# Designing a minibinder against a TLP18.3, Psb32 and MOLO-1 family protein

The target is the TLP18.3, Psb32 and MOLO-1 founding protein of phosphatase.

Target sequence: MTAGETDEQPMTALDKPGGATLTEDPRSAVGAEGAAVLDGPFTTRQLLRLDQALRLADQQTGLTFSVYVGELTEPVREASERLHEQIENAAHAVLLAVSPNQRVLEIVTGNEARKRISDRDAKLAALSMAAAFAGGDLAGGVLAGIDQLATHAGRH

Starting binder: MDLEKLLNEDPDEELLVEIDLKLDDDEDVRIRVYRSKDGEYAFLYIGDYVFIIGKDFLFIRRRR

Folding the sequences together gives this model.
């Protein structure tokens, strides 16, 4: 029995005829070497959703939201704080630092951002994000965290 | 990994590719991709944000 022989896949979604402005994955456009570099934790569609969420959060709150996903040098809180300090306009910046492999989530707020997003608000958002991560939804967790933090900060 | 270096590094001066994507709502998005100096990661510029992408990490920050 060869179950693999029934695996037929139409190539319709990615093989569109036509011009230079096709809907395409940036990984395909950068070639093999570029594709390997772009092989990060999120798909292109997820990256576009993150761009939109961050832009909306920044516009609504007047704060600057940034995201890091990857390993963090221990102690992870200090590493997250170092990253946050390097962000332009750090006093008004909020960093969501996530390490799935280390099971770490740190939310770092600058001194002015912390006046709008209390430690309690950040903890509630982190709990919500952790629940999504436990369900295997990394991008969804990050998106939800951004939305909740922006909601707690309120309008600018 | 030296994340402070990533935050302060400008991309390599050579643009690898510029891509126009069409979204479901007829919105067009332009993505510019630059290669890092050592070739180990990429900078994706989308709007006001830069996405710094490596094999094992992603960092998204607002561009200057």
């Amino acid at each position: 029995m060869t179950a693999g022989e029934t695996d037929e896949q139409p190539m319709t979604a990615l093989d569109k005829p036509g011009g230079a402005t096709l809907t395409e994955d940036p990984r395909s456009a950068v070639g093999a070497e570029g594709a390997a570099v772009l092989d990060g934790p999120f798909t292109t569609r997820q990256l576009l959703r993150l761009d939109q969420a961050l832009r909306l959060a920044d516009q609504q709150t007047g704060l600057t939201f940034s995201v890091y996903v990857g390993e963090l040098t221990e102690p992870v809180r200090e590493a997250s704080e170092r990253l946050h300090e390097q962000i332009e306009n750090a006093a008004h910046a909020v960093l969501l630092a996530v390490s799935p492999n280390q099971r770490v989530l740190e939310i770092v707020t600058g001194n002015e951002a912390r006046k709008r997003i209390s430690d309690r608000d950040a903890k509630l958002a982190a709990l919500s994000m952790a629940a999504a991560f436990a369900g295997g939804d990394l991008a969804g967790g990050v998106l939800a965290g951004i939305d909740q933090l922006a909601t707690h900060a309120g309008r600018h | 990994m030296d994340l402070e270096k990533l935050l302060n590094e400008d991309p390599d001066e050579e643009l690898l590719v510029e891509i126009d994507l069409k979204l479901d709502d007829d919105e067009d998005v332009r993505i510019r991709v630059y290669r890092s100096k050592d070739g180990e990661y990429a900078f994706l510029y989308i709007g006001d944000y830069v996405f710094i992408i490596g094999k094992d990490f992603l960092f998204i920050r607002r561009r200057r």

All structures and effects on binding described here come from computational prediction, not from experiment.

## The binder's strands and the target's loops

The first mutant changes the binder's L to F at position 7, R to E at 35 and L to N at 58, and it is predicted to be damaging. In the starting design, helix residue L7 touches target L83 and Q86, and R35 forms a salt bridge with target E33. Binder L58, in the fifth strand, rests on target P41, F42 and L47 while its backbone pairs with V69. The mutant has no reliable pose. Reversing a paired charge and putting a polar amide on a nonpolar patch are both plausible causes, and the starting design remains the incumbent.

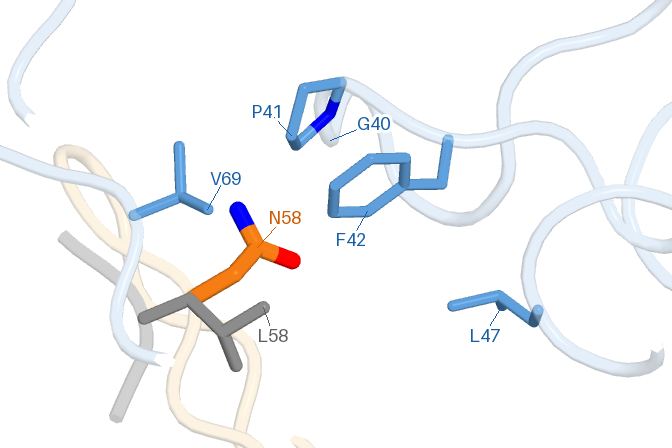
L to N at binder position 58 near target P41, F42, L47 and V69, with the old side chain gray, the new one orange and target residues blue. The close-ups each come from a single predicted structure, whose polar contacts are dashed; the text follows the consensus of the predictions, so the two can differ.

The next mutant combines V to R at position 17, D to P at 20 and K to E at 22. The calculation favors it, and it becomes the incumbent. In the binder's first strand, V17 touches target A29 and V30, whereas R17 keeps A29 and reaches E24 with a salt bridge. Binder positions 20 and 22 previously have no lasting contact, but P20 now grazes target T21 and T23, and E22 makes a backbone hydrogen bond with T21. Either new polar interaction could help.

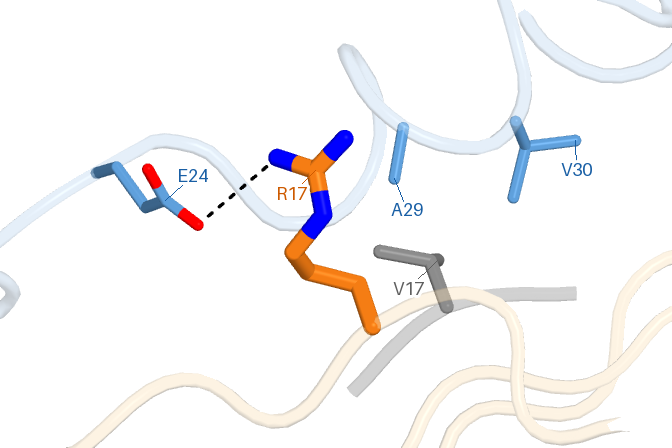
V to R at binder position 17, with target E24, A29 and V30.

Changing I to A at position 19 gives what is expected to be a weaker binder. I19, also in the first strand, lies against target E24 and P26, while alanine reaches only P26. The smaller side chain probably covers too little surface, and a new contact between binder L44 and target R27 does not make up for it. The incumbent stays.

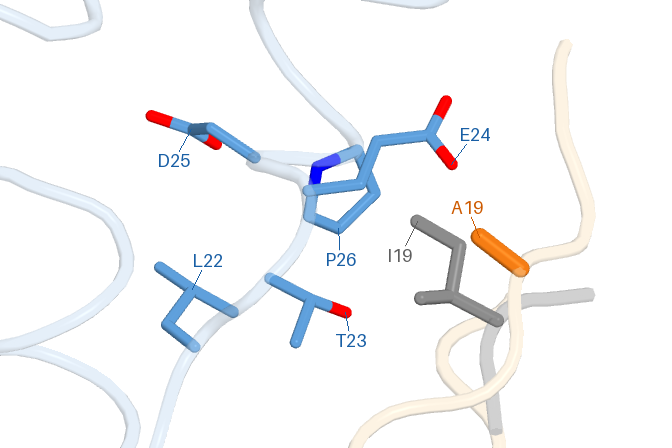
I to A at binder position 19, beside target residues L22 to P26.

A to K at position 42, in the third strand, is predicted to be advantageous and is carried forward. A42 touches target V30, whereas the lysine only skims A36 and V37. The whole binder shifts, however: its R17 leaves target A29, and its D48 gains a backbone hydrogen bond to target D51 and a contact with R55. The benefit may come from this repositioning more than from the lysine's own contacts.

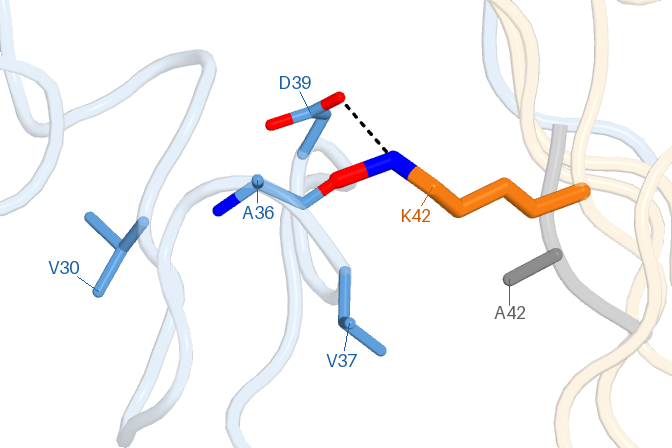
A to K at binder position 42, with target V30, A36, V37 and D39.

## The surface around target Y68 and L83

A mutant with E to D at position 4, K to E at 42 and F to M at 59 is predicted to be tolerated, ranking about level with the incumbent, which stays. Binder D4 keeps the contact with target Q86, and E42 makes no lasting contact. In the fifth strand, F59 lies on target V67 and Y68, while the flexible methionine touches Y68 and L83. Unless the effects cancel, neither a positive charge at 42 nor a ring at 59 is essential.

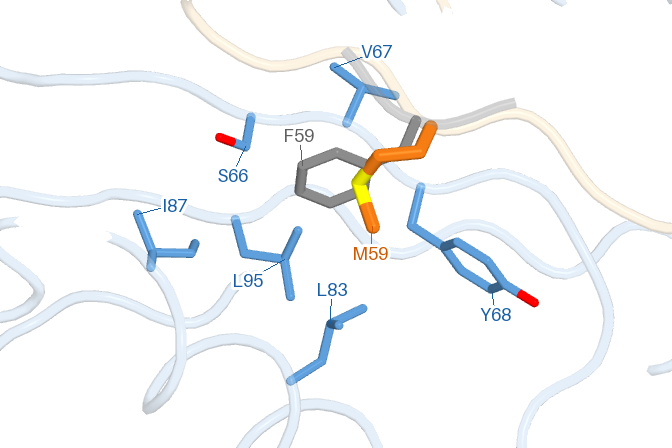
F to M at binder position 59, with target V67, Y68 and L83.

On its own, L to F at position 7 leaves the ranking essentially unchanged and is not kept. The leucine touches only target L83 in this pose, and the larger ring extends to Q86 and I87. Elsewhere, binder L44 gains target L38, but binder R64 loses its salt bridge with target E88. A wider contact does not automatically improve a prediction.

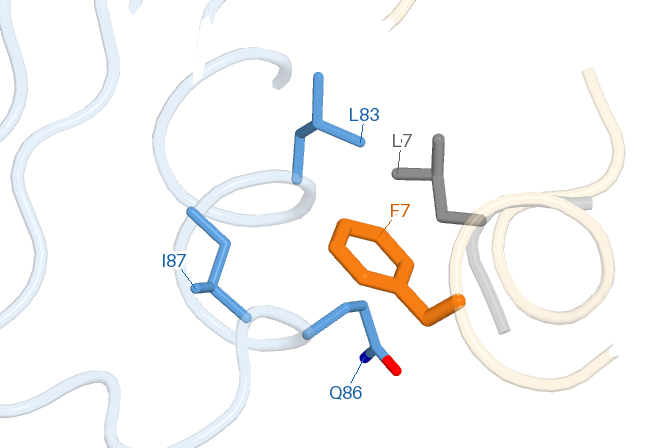
L to F at binder position 7, with target L83, Q86 and I87.

When L to F at position 7 is joined by D to S at 56 and F to I at 57, the mutant ranks lower and is set aside. The binder shifts, with F7 touching target Q86 and I87 but missing L83. Binder loop residue 56 still grazes target V69 and G70 but no longer E71, and I57 meets target Y68 as F57 does. The binder's D48 also loses target R55, and its R64 loses E88. Since F7 alone is tolerated, suspicion falls on the other mutations or on the combination.

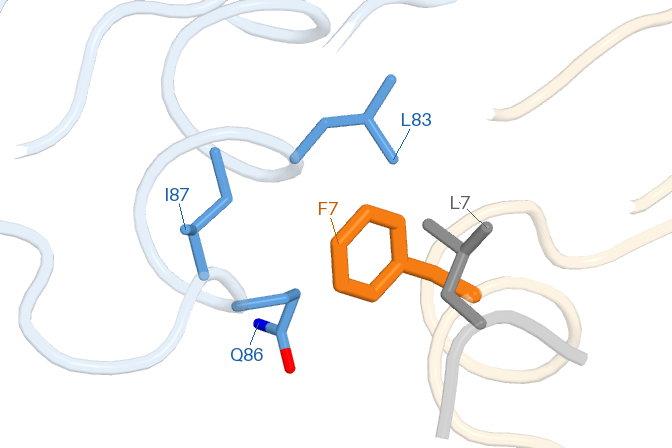
L to F at binder position 7 in the triple mutant, near target L83, Q86 and I87.

The combination of N to A at position 8, F to W at 59 and I to F at 60 is strongly disfavored by the calculation. In the incumbent, binder N8 only brushes target Q86, and F59 covers target V67 and Y68. Binder I60 sits against target L54 and V67 and pairs with the V67 backbone. The mutant cannot be placed with confidence and is dropped. Two enlarged neighbors may crowd the junction between the binder's and target's strands, although neither is tested alone.

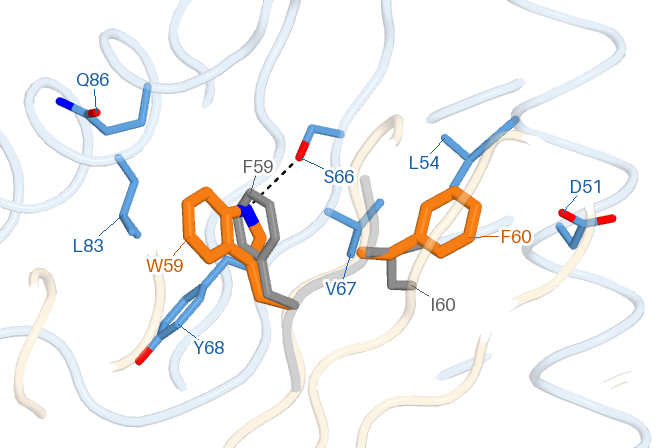
F to W at binder position 59 and I to F at 60, with target L54, V67, Y68 and L83.

## Across the binder's sheet

R to E at position 17, I to A at 19 and K to A at 42 together give what is expected to be a much weaker binder, so the incumbent holds. Binder residue 17 trades light contact with target G34 and V37 for a hydrogen bond to the G31 backbone. Residue 19 loses target L38, and residue 42 moves from skimming A36 and V37 to skimming L38. The binder also loses contacts with target T44 and D51. Alanine has already ranked below isoleucine at 19 and below lysine at 42, so both may contribute.

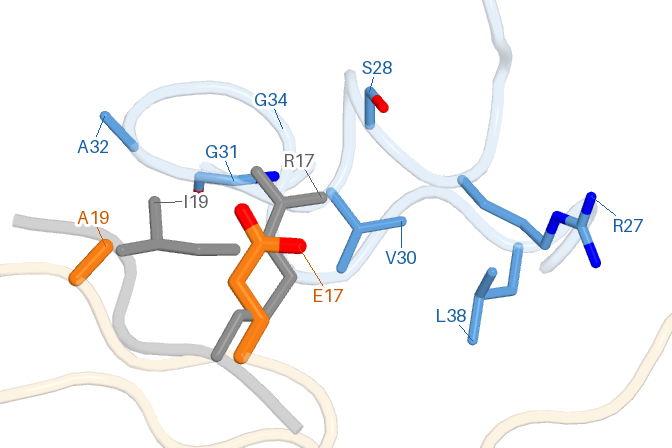
R to E at binder position 17 and I to A at 19, with target V30, G31, G34 and L38.

With only F to L at position 59, the design ranks higher and becomes the incumbent. The leucine keeps target Y68 but gives up V67. Elsewhere, binder E4 gains target L83 and binder L44 gains L38, while binder I60 loses L54. These exchanges do not clearly explain the gain, though a smaller nonpolar side chain may let the surfaces settle together more easily.

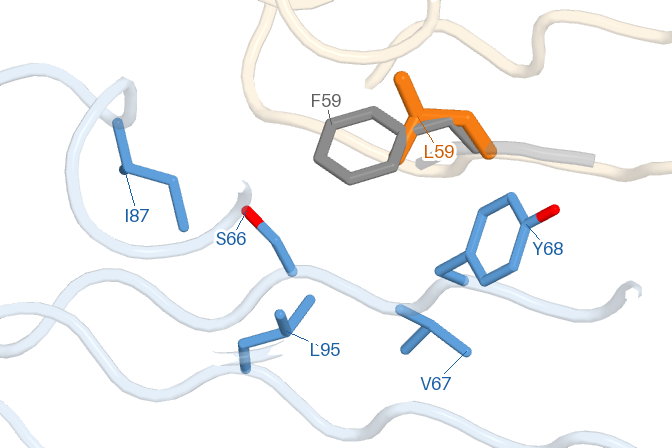
F to L at binder position 59, with target V67, Y68, I87 and L95.

The calculation heavily disfavors L to G at position 3, F to W at 51 and L to R at 58, and none is kept. In the incumbent, binder L3 touches target Y68, binder F51 lies on target L47, L50 and D51, and binder L58 covers target P41 and F42. No trustworthy pose emerges for the mutant. Glycine can destabilize a helix, tryptophan may be too large, and arginine brings charge to a nonpolar patch, so any of them could be responsible.

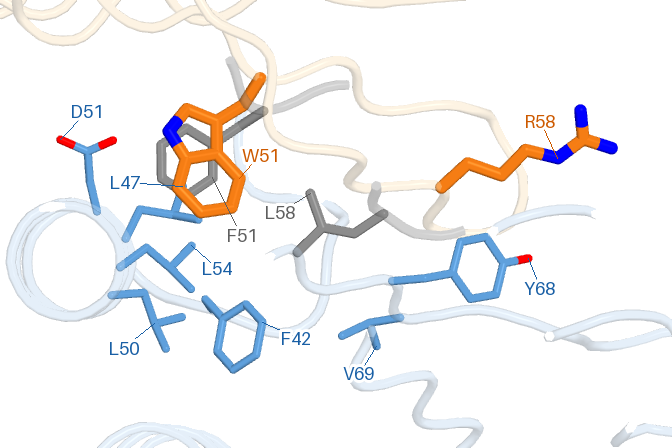
F to W at binder position 51 and L to R at 58, with target F42, L47, L50, D51 and V69.

I to V at position 53, in the fourth strand, is predicted to be tolerated but brings no gain, so isoleucine stays. I53 rests on target G40, while valine, one carbon smaller, only grazes the L38 to G40 loop. Binder G47 also loses a backbone hydrogen bond to target D51. Neither loss appears to matter much in this pose.

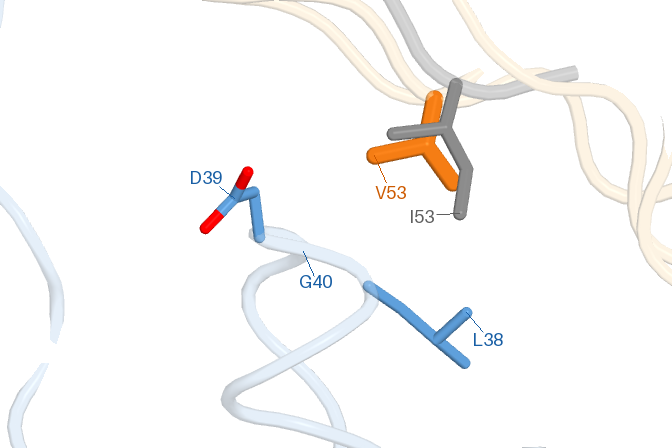
I to V at binder position 53, beside target L38, D39 and G40.

The ranking is likewise indifferent to D to S at position 25. Neither side chain in this binder loop makes a lasting contact with the target, which probably explains why removing the charge has so little effect. The incumbent is retained.

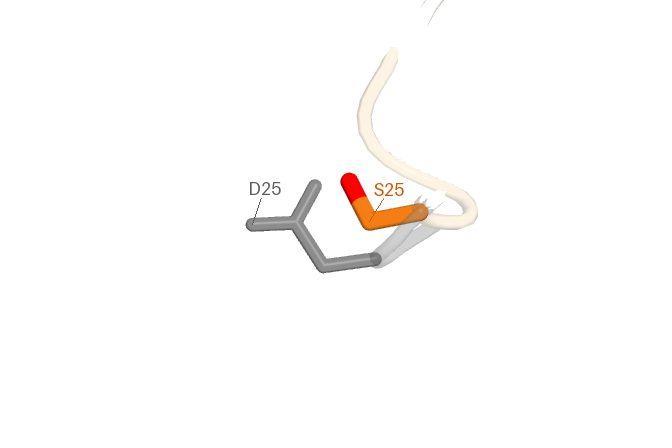
D to S at binder position 25, with the old binder overlaid on the new pose and no target residue near enough to draw.

## The target helix bearing D51 and its surroundings

A mutant carrying L to A at position 3, L to F at 7 and Y to R at 49 is expected to be a stronger binder, and it takes over as the incumbent. In the fourth strand, Y49 touches target L54 and R55 and makes a backbone hydrogen bond to D51. R49 lies along target D51 and L54, hydrogen-bonds to the backbones of L54 and F65, and forms a salt bridge with D58. Arginine suits such a site because its long stem covers nonpolar surface while its tip donates hydrogen bonds.

Binder A3 and F7 keep their predecessors' partners, but binder M1 newly settles on target L72, A79 and L83, perhaps using room freed at position 3. R49 is an appealing explanation for the gain, yet no mutant isolates it.

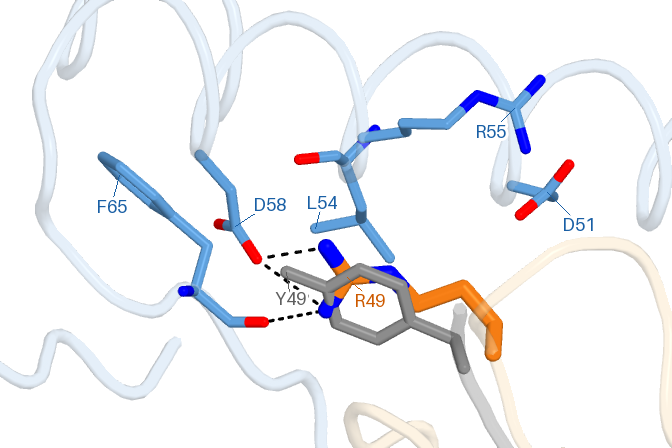
Y to R at binder position 49, with target D51, L54, R55, D58 and F65.

Applied to this incumbent, I to V at position 53 is predicted to be damaging and is not kept. I53 now rests on target L38, whereas valine only skims D39 and G40. The binder shifts, gaining contacts at its L59 and I60 but pulling its M1 away from target L72, A79 and L83. A mutation tolerated in one background can be costly in another, here perhaps because isoleucine helps hold the pose.

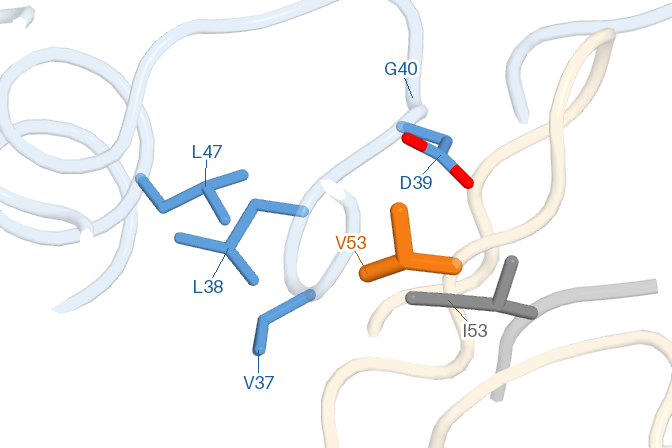
I to V at binder position 53, with target V37, L38, D39, G40 and L47.

D to N at position 12, I to Y at 19 and L to A at 21 together rank lower, leaving the incumbent in place. Binder position 12 has no lasting contact either way. Residue 19 goes from grazing target V37 to touching V30, and loop residue 21 moves from target T44 to L48. Binder E27 gains a salt bridge with target R55 but also approaches the like-charged D51, and binder E4 loses target Q86. These mixed changes point to no single cause.

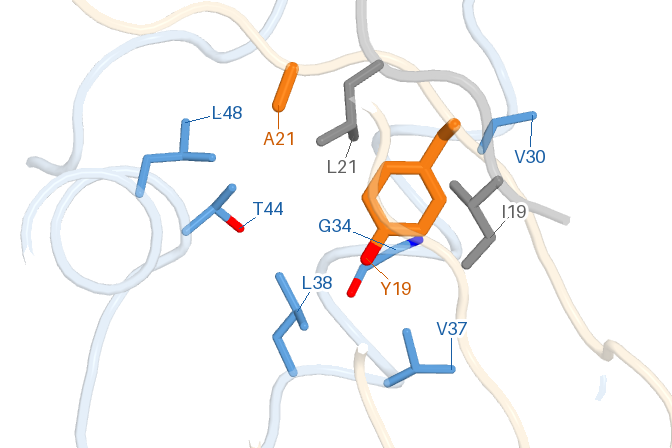
I to Y at binder position 19 and L to A at 21, with target V30, V37, T44 and L48.

## The interface as a whole

The best design ranks far above the start and has a confidently predicted interface. It carries A3, F7, R17, P20, E22, K42, R49 and L59.

Final binder: MDAEKLFNEDPDEELLREIPLELDDDEDVRIRVYRSKDGEYKFLYIGDRVFIIGKDFLLIRRRR

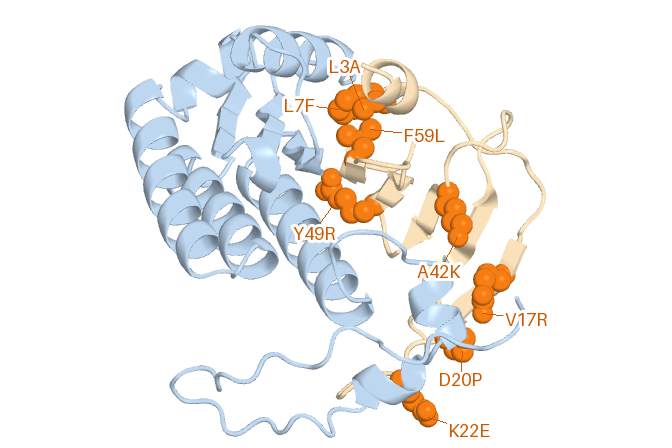
The whole final complex, with the target pale blue, the binder pale orange and side chains that differ from the start as orange spheres.

The predictions favor a binder whose fifth strand pairs with the target's backbone, L58 with target V69 and I60 with target V67. Medium-sized nonpolar side chains suit this strand, and leucine is preferred to phenylalanine at 59. Beside it, binder F51 covers target L47 and L50, and binder I53 reaches target L38. At the binder's N-terminus, M1, A3 and F7 supply nonpolar cover for target Y68, L83 and their neighbors.

Around this core, the favored design answers the target's acidic residues with basic ones: binder R49 and R62 pair with D58, R17 with E33, and K42 with D39. The value of each pair is uncertain, and the charge at 42 may be dispensable.

The predictions argue against alanine at binder positions 19 and 42, and against shortening I53 in the final background. Polar or charged residues at 58 and larger aromatics at 51, 59 and 60 are also best avoided, although that evidence comes only from mutants with several changes.